Redesigning a minibinder against phosphate propanoyltransferase

A methionine flanked by two arginines marks one side of the binding site on this bacterial phosphate propanoyltransferase. On the other side lies a glycine-proline-histidine-glycine turn. The binder has 66 residues and meets the site with four strands.

Target sequence: MIPIGISARHAHVTQEHLAALFGTGHHLGVHAHLYQPGEFAARETVAVVGPRMRAIESVRILGPVRPYTQVEFSRTDCVTLGLDAPIRTSGDLDDAEAVTLVGPHGSIRVRAAICPTRHVHLNPAEASYYGVEDRQDVSVHVGGDRALTLELVRVRVHPKVVAQMHLDTDDANAAGLRGGEGVEITVC

Starting binder: RRYEARIIIFPWYDDDKNKYYYNVVVILRDIDDDDDDLIIKHFSITRTSTSSGIYYIYRIKIQINR

A model of the two together, with the target as the first chain:
Amino acid sequence: MIPIGISARHAHVTQEHLAALFGTGHHLGVHAHLYQPGEFAARETVAVVGPRMRAIESVRILGPVRPYTQVEFSRTDCVTLGLDAPIRTSGDLDDAEAVTLVGPHGSIRVRAAICPTRHVHLNPAEASYYGVEDRQDVSVHVGGDRALTLELVRVRVHPKVVAQMHLDTDDANAAGLRGGEGVEITVC
Amino acid sequence: RRYEARIIIFPWYDDDKNKYYYNVVVILRDIDDDDDDLIIKHFSITRTSTSSGIYYIYRIKIQINR
Repeated sequence: MIPIGISARHAHVTQEHLAALFGTGHHLGVHAHLYQPGEFAARETVAVVGPRMRAIESVRILGPVRPYTQVEFSRTDCVTLGLDAPIRTSGDLDDAEAVTLVGPHGSIRVRAAICPTRHVHLNPAEASYYGVEDRQDVSVHVGGDRALTLELVRVRVHPKVVAQMHLDTDDANAAGLRGGEGVEITVC
Repeated sequence: RRYEARIIIFPWYDDDKNKYYYNVVVILRDIDDDDDDLIIKHFSITRTSTSSGIYYIYRIKIQINR
């Protein structure tokens, strides 16, 4: 059984962009630790502005800082902002949509908006246990009143993660998931 | 020229300095301009309470996003 994590809209920033948004020498404060070891929701948020001044205010920054700046949106968020962001894995910013990030001390324009793939984190021992490999696509059936099958769930293997399937809010709502439910993956 | 505006306020309290900070951001867009350029004005407002009264300190930064 693999627990479900629901990934609402959020941003990752470089130290350079954090300084531009919040001031030179700024460090992220921890609001809450996340299920994945070493990851946290920061106290800091940014506004994200798309075309024709459409905006989502208070987009959470996740820490620690990363070597890239990225905003992850659901398709619904993209409609709100007037974006056509591509579906990508985290860290893949090819054809990412340009947005303006606004912080209390500055703003930046970056090609950073993507919609995240459905994915499952496994460490190597867990991947061996489930008989799957990095970058393999699997399916997940969700039962209940809104039963469905989620296809094209990308396996992501990394030594520093624990097993968790990540869905955005659109997928979670369609499946009737609240977070923390256990699921099984199906190899096609 | 006609502009539409959005105002974003970032209030916070610095426990170490015992001060309230308000960062007010005004975003302007020329309604008649198809280029979607933004003028972004950052105002930094510090509210300080002293025995002499309440004081507000203002700083302004202007950016143009293209």

All structures and binding effects here come from a computer model, not from measurement.

At the start, binder residues E4, R6, I27 and R29 surround that methionine, target M53, and R6 forms a salt bridge with target E57. Binder D36 hydrogen-bonds to the backbone of target R52, while binder F10, N23 and H42 meet the target's turn, G103 to G106. Each round alters the best design so far, called the reference, and is compared with it.

Round 1. With D35S and H42F, the binder is predicted to bind the target more tightly. Binder H42 touched target H105 and G106 and hydrogen-bonded to the G106 backbone. Phenylalanine gives up that bond but lies along the whole stretch from target P104 to S107. Binder position 35 makes no lasting contact in either form, so the ring's broader coverage is the likelier cause, though the substitutions are not tested apart. Both enter the reference.

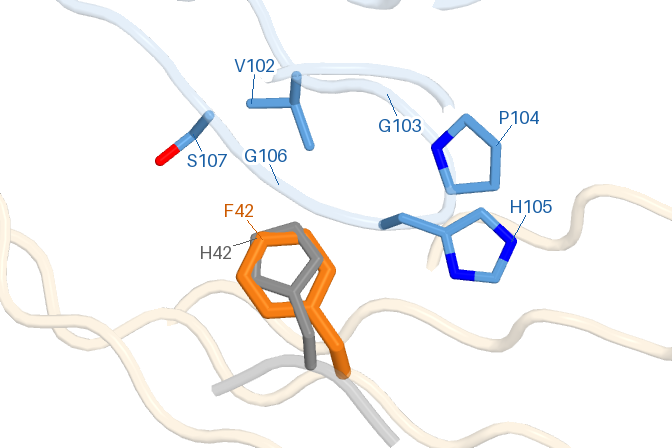
H42F beside target V102 to S107, with the old side chain gray, the new one orange and target residues blue. Each close-up shows one of several predicted models, with close polar atoms joined by dashes; the text follows the consensus of the predictions, so the two can differ.

Round 2. Here R29E and F42Y sharply lower predicted binding. The tyrosine adds hydrogen bonds to the target backbone at G103, G106 and S107. Glutamate might seem a natural partner for target R52, yet it loses the contact that arginine had there, and binder D36 lets go of target P51 and R52. These losses may outweigh the new bonds. The reference stands.

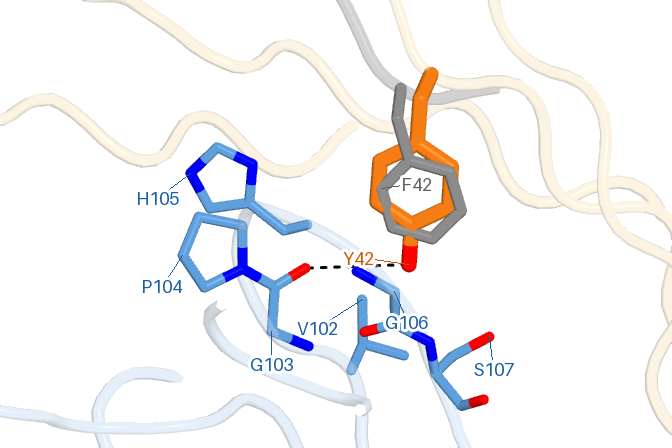
F42Y beside target V102 to S107.

Round 3. If I had to sum up the prediction for F10I and I27F, it would be "much worse". In the reference, binder F10 rests on target G103 and P104, and binder I27 on target M53 and V102. The variant cannot be placed reliably on the target, so its contacts offer no explanation. Neither substitution is kept.

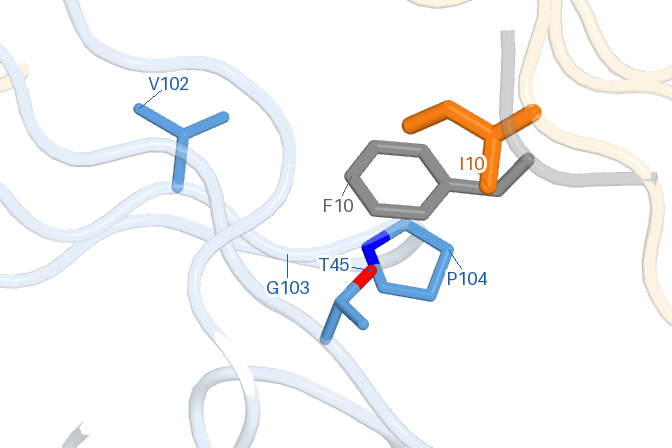
F10I, with the variant laid onto the reference's pose, near target T45 and V102 to P104.

Round 4. The binder bearing E4M and A5P is expected to stick to the target less well than the reference. Binder M4 touches target M53 as the glutamate did, and the new proline only grazes it. Proline lacks the backbone NH used in strand pairing, so it may disturb the binder's first strand. The pair is dropped.

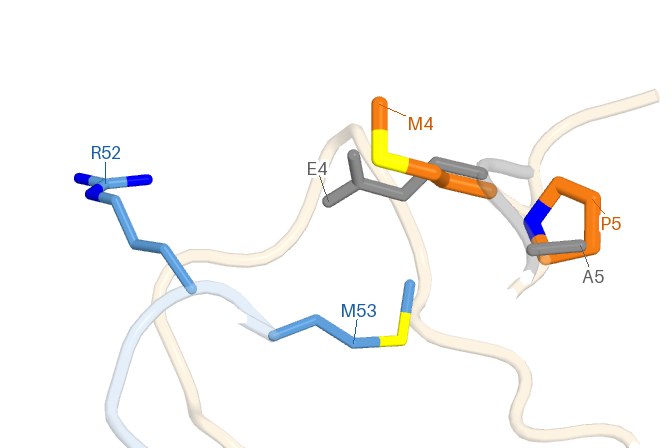
E4M and A5P near target R52 and M53.

Round 5. The next substitutions are E4P and N23R: predicted binding worsens greatly. Binder R23 keeps the asparagine's contact with target P104 and adds hydrogen bonds to that residue's backbone and to target H105. However, binder position 4 nearly loses target M53, and binder V25 leaves target V102. A proline within a strand is again a plausible culprit, and the reference is unchanged.

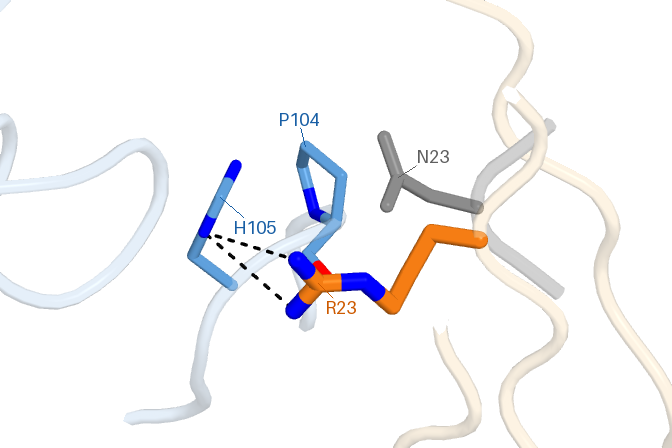
N23R beside target P104 and H105.

Round 6. Next to the reference, the variant with L28M and R29M is predicted to bind worse. Binder position 28 only brushes target M53 either way. Binder M29 keeps target M53 but loses R52, and the bond from binder D36 to the R52 backbone disappears, as in round 2. This suggests that binder R29 helps seat this corner despite the like charge nearby. Both substitutions are discarded.

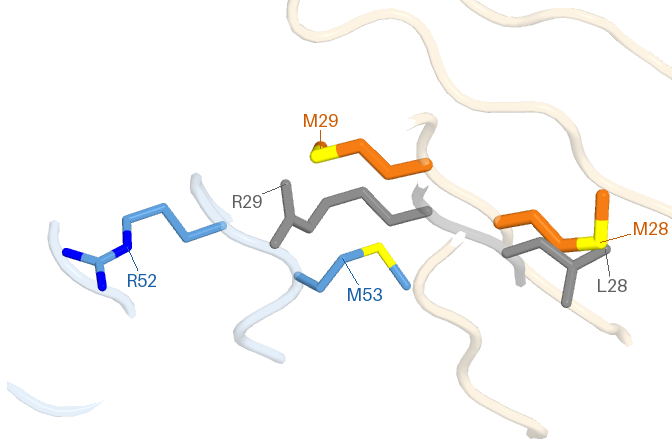
R29M and L28M near target R52 and M53.

Round 7. With N23M and F42E, the modelled binder holds the target far less tightly. Methionine preserves the asparagine's contact with target P104. Glutamate reaches only target V102 and G106, where the ring spanned P104 to S107. The binder also shifts, breaking the salt bridge from its R6 to target E57. A flexible, charged side chain probably covers the turn poorly. The reference stays.

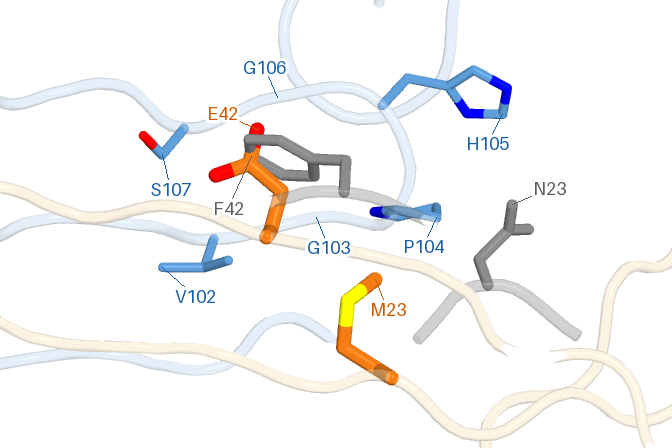
F42E and N23M beside target V102 to S107.

Round 8. Here N23H and N65I raise predicted binding. Binder H23 touches target H105 as well as P104, and binder V25 moves from target V102 to P104. Binder position 65 trades a hydrogen bond with target S107 for contact with target R109, whose long carbon stem can accommodate a nonpolar neighbor. Either substitution could be responsible, and both are carried forward.

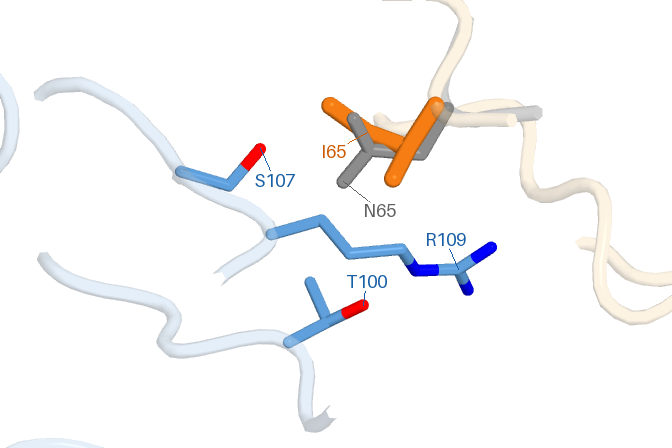
N65I near target T100, S107 and R109.

Round 9. Summed up briefly, the forecast for R29D and I65M is "far worse". Methionine extends the isoleucine's contact with target R109 to S107 and I108. Aspartate, though, loses target R52, and binder D36 again releases target P51 and R52. Glutamate, methionine and aspartate at binder position 29 all accompany the loss of D36's bond to R52, which points to a supporting role for the arginine. Neither change is adopted.

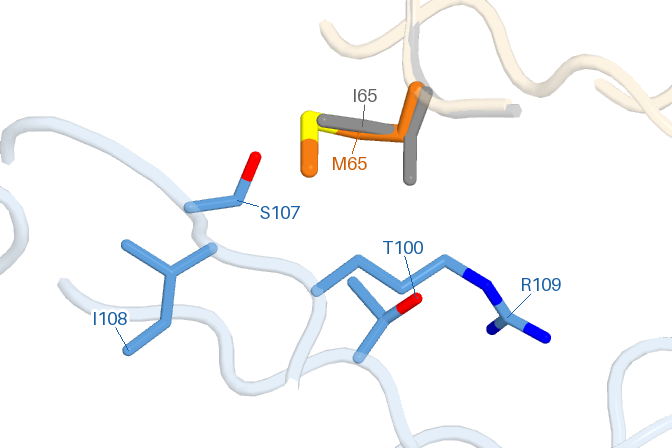
I65M near target T100 and S107 to R109.

Round 10. The binder bearing H23F and I40T is computed to stick much more weakly than the reference. Phenylalanine touches target P104 and H105 just as histidine did. Binder I40 only skimmed target T100, V102 and S107, whereas threonine hydrogen-bonds to S107. The contacts do not explain so large a drop. The pair is set aside.

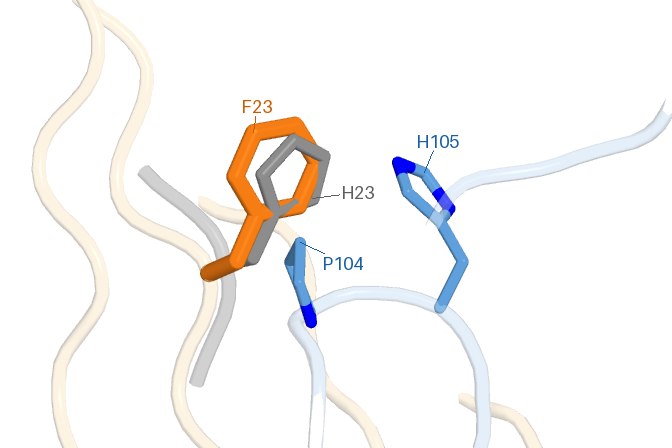
H23F beside target P104 and H105.

Round 11. For V25P and L38F, the predicted consequence is a steep fall in binding. Binder position 25 moves from target P104 to V102, and position 38 swaps target T100 for V49 and M53, while binder F42 loses target S107. Proline may distort the second strand, or the larger ring may nudge the third out of place. The reference is retained.

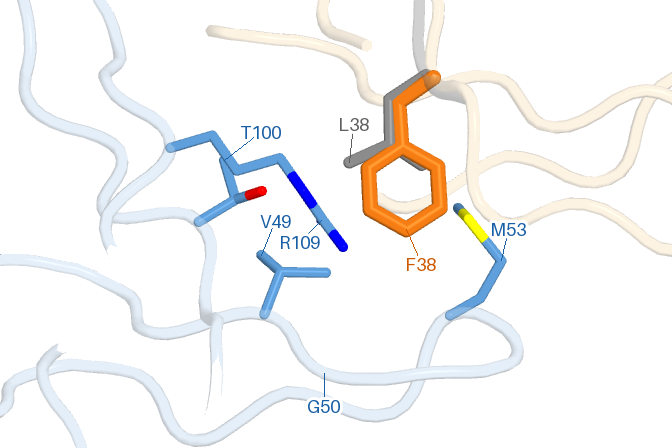
L38F among target V49, G50, M53, T100 and R109.

Round 12. Compared with the reference, the variant with D36L and F42Q binds far worse in the model. Binder D36 linked target P51, R52 and R109, and binder F42 covered the turn. Neither replacement keeps a stable contact, and the binder shifts position. Losing holds on both sides of the site probably accounts for the result, and the variant is dropped.

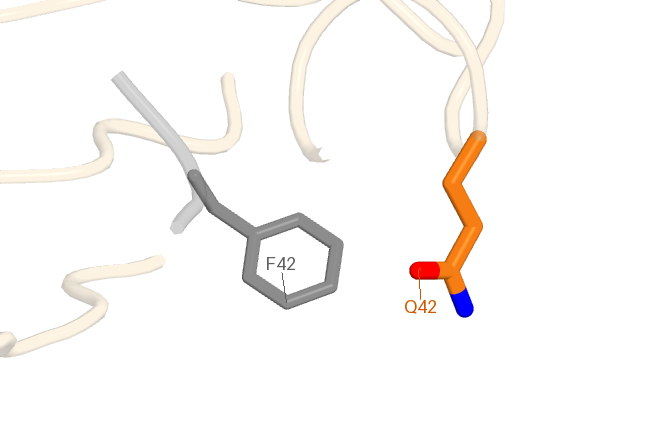
F42Q, with the old binder laid onto the new pose and no target residue close enough to draw.

Round 13. With I31L and Y58I, the binder is expected to bind about as tightly as before. Neither binder position has a lasting contact with the target, before or after, which fits the neutral result. The reference remains as it was.

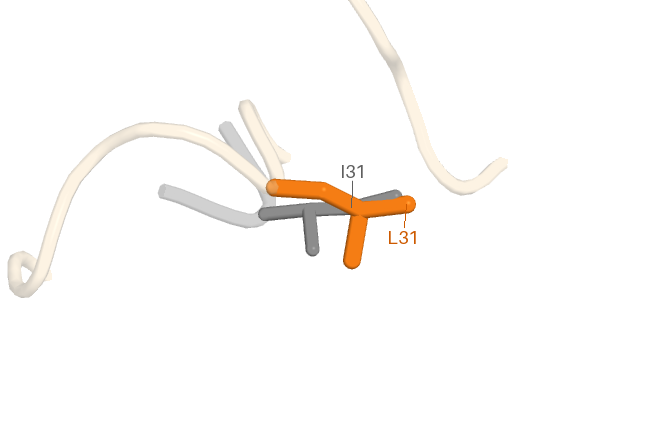
I31L, with no target residue close enough to draw.

Round 14. Here F42Y and S51G improve predicted binding. Tyrosine keeps a ring against target P104, H105 and G106 and adds hydrogen bonds to both the backbone and side chain of target S107. Binder position 51, in a loop, does not engage the target in either form. The added hydroxyl is the likelier cause, though glycine could contribute indirectly. The result also suggests that R29E drove the loss in round 2. F42Y and S51G join the reference.

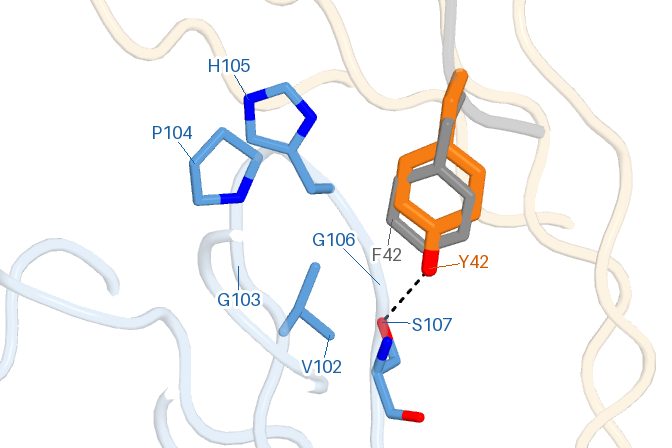
F42Y against target V102 to S107.

Round 15. In short, the prediction for F10L and D36N is "much weaker". Leucine keeps the phenylalanine's contacts with target G103 and P104. Asparagine retains the binder's backbone bond to target R109 but loses target P51 and R52, and binder R29 also leaves R52. The aspartate's negative charge may be what lets those two arginines sit together, although the smaller side chain at binder position 10 could matter too. Neither is kept.

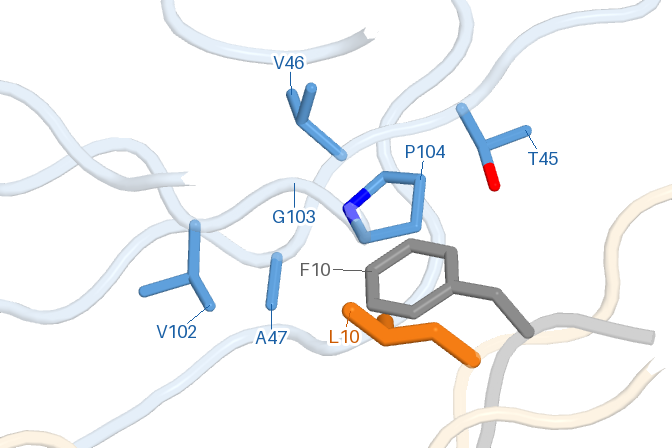
F10L near target T45 to A47 and V102 to P104.

Round 16. The binder bearing F10W and Y42F is predicted to stick less well than the reference. Tryptophan adds contact with target V102, but binder R6 loses target M53 and binder I8 loses target A47, perhaps because the bulkier ring displaces the first strand. Removing the hydroxyl at binder position 42 also removes its hydrogen bonds to target S107. Either change could hurt, and both are rejected.

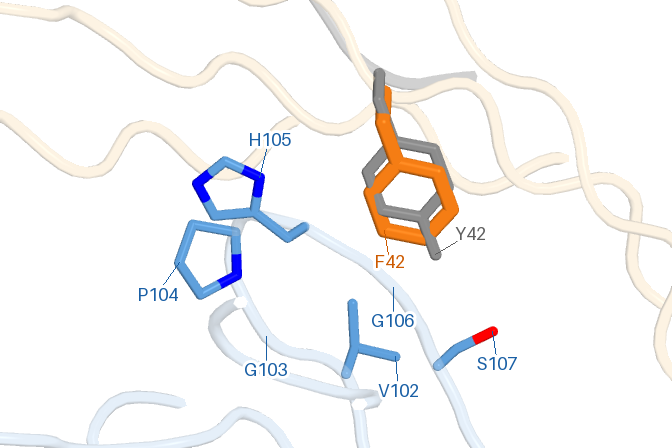
Y42F beside target V102 to S107.

The best design is the reference from round 14. It differs from the start by N23H, D35S, H42Y, S51G and N65I, and is predicted to bind far better.

Final binder: RRYEARIIIFPWYDDDKNKYYYHVVVILRDIDDDSDDLIIKYFSITRTSTGSGIYYIYRIKIQIIR

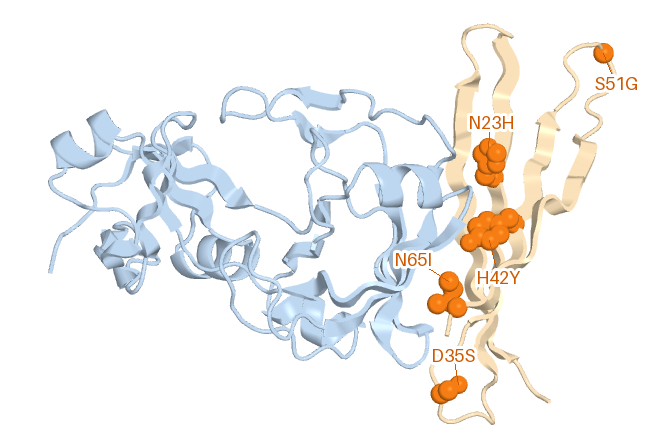
The final complex, with the target pale blue, the binder pale orange and side chains that differ from the start as orange spheres.

At the target's turn, the predictions favor an aromatic ring at binder position 42, preferably tyrosine, which covers target P104 to G106 and hydrogen-bonds to S107. Binder F10, H23 and V25 gather around target P104, and nonpolar I65 lies against target S107 and R109. Across the site, they favor keeping binder R29 and negatively charged D36 together at target R52, with binder E4, R6, I27 and L38 around target M53 and R6 paired with target E57.

Because the substitutions come in pairs, these individual preferences are inferences. The predictions argue against prolines in the binder's strands, glutamate or glutamine at its position 42, and replacing its F10, R29 or D36, even when an opposite charge facing target R52 looks attractive.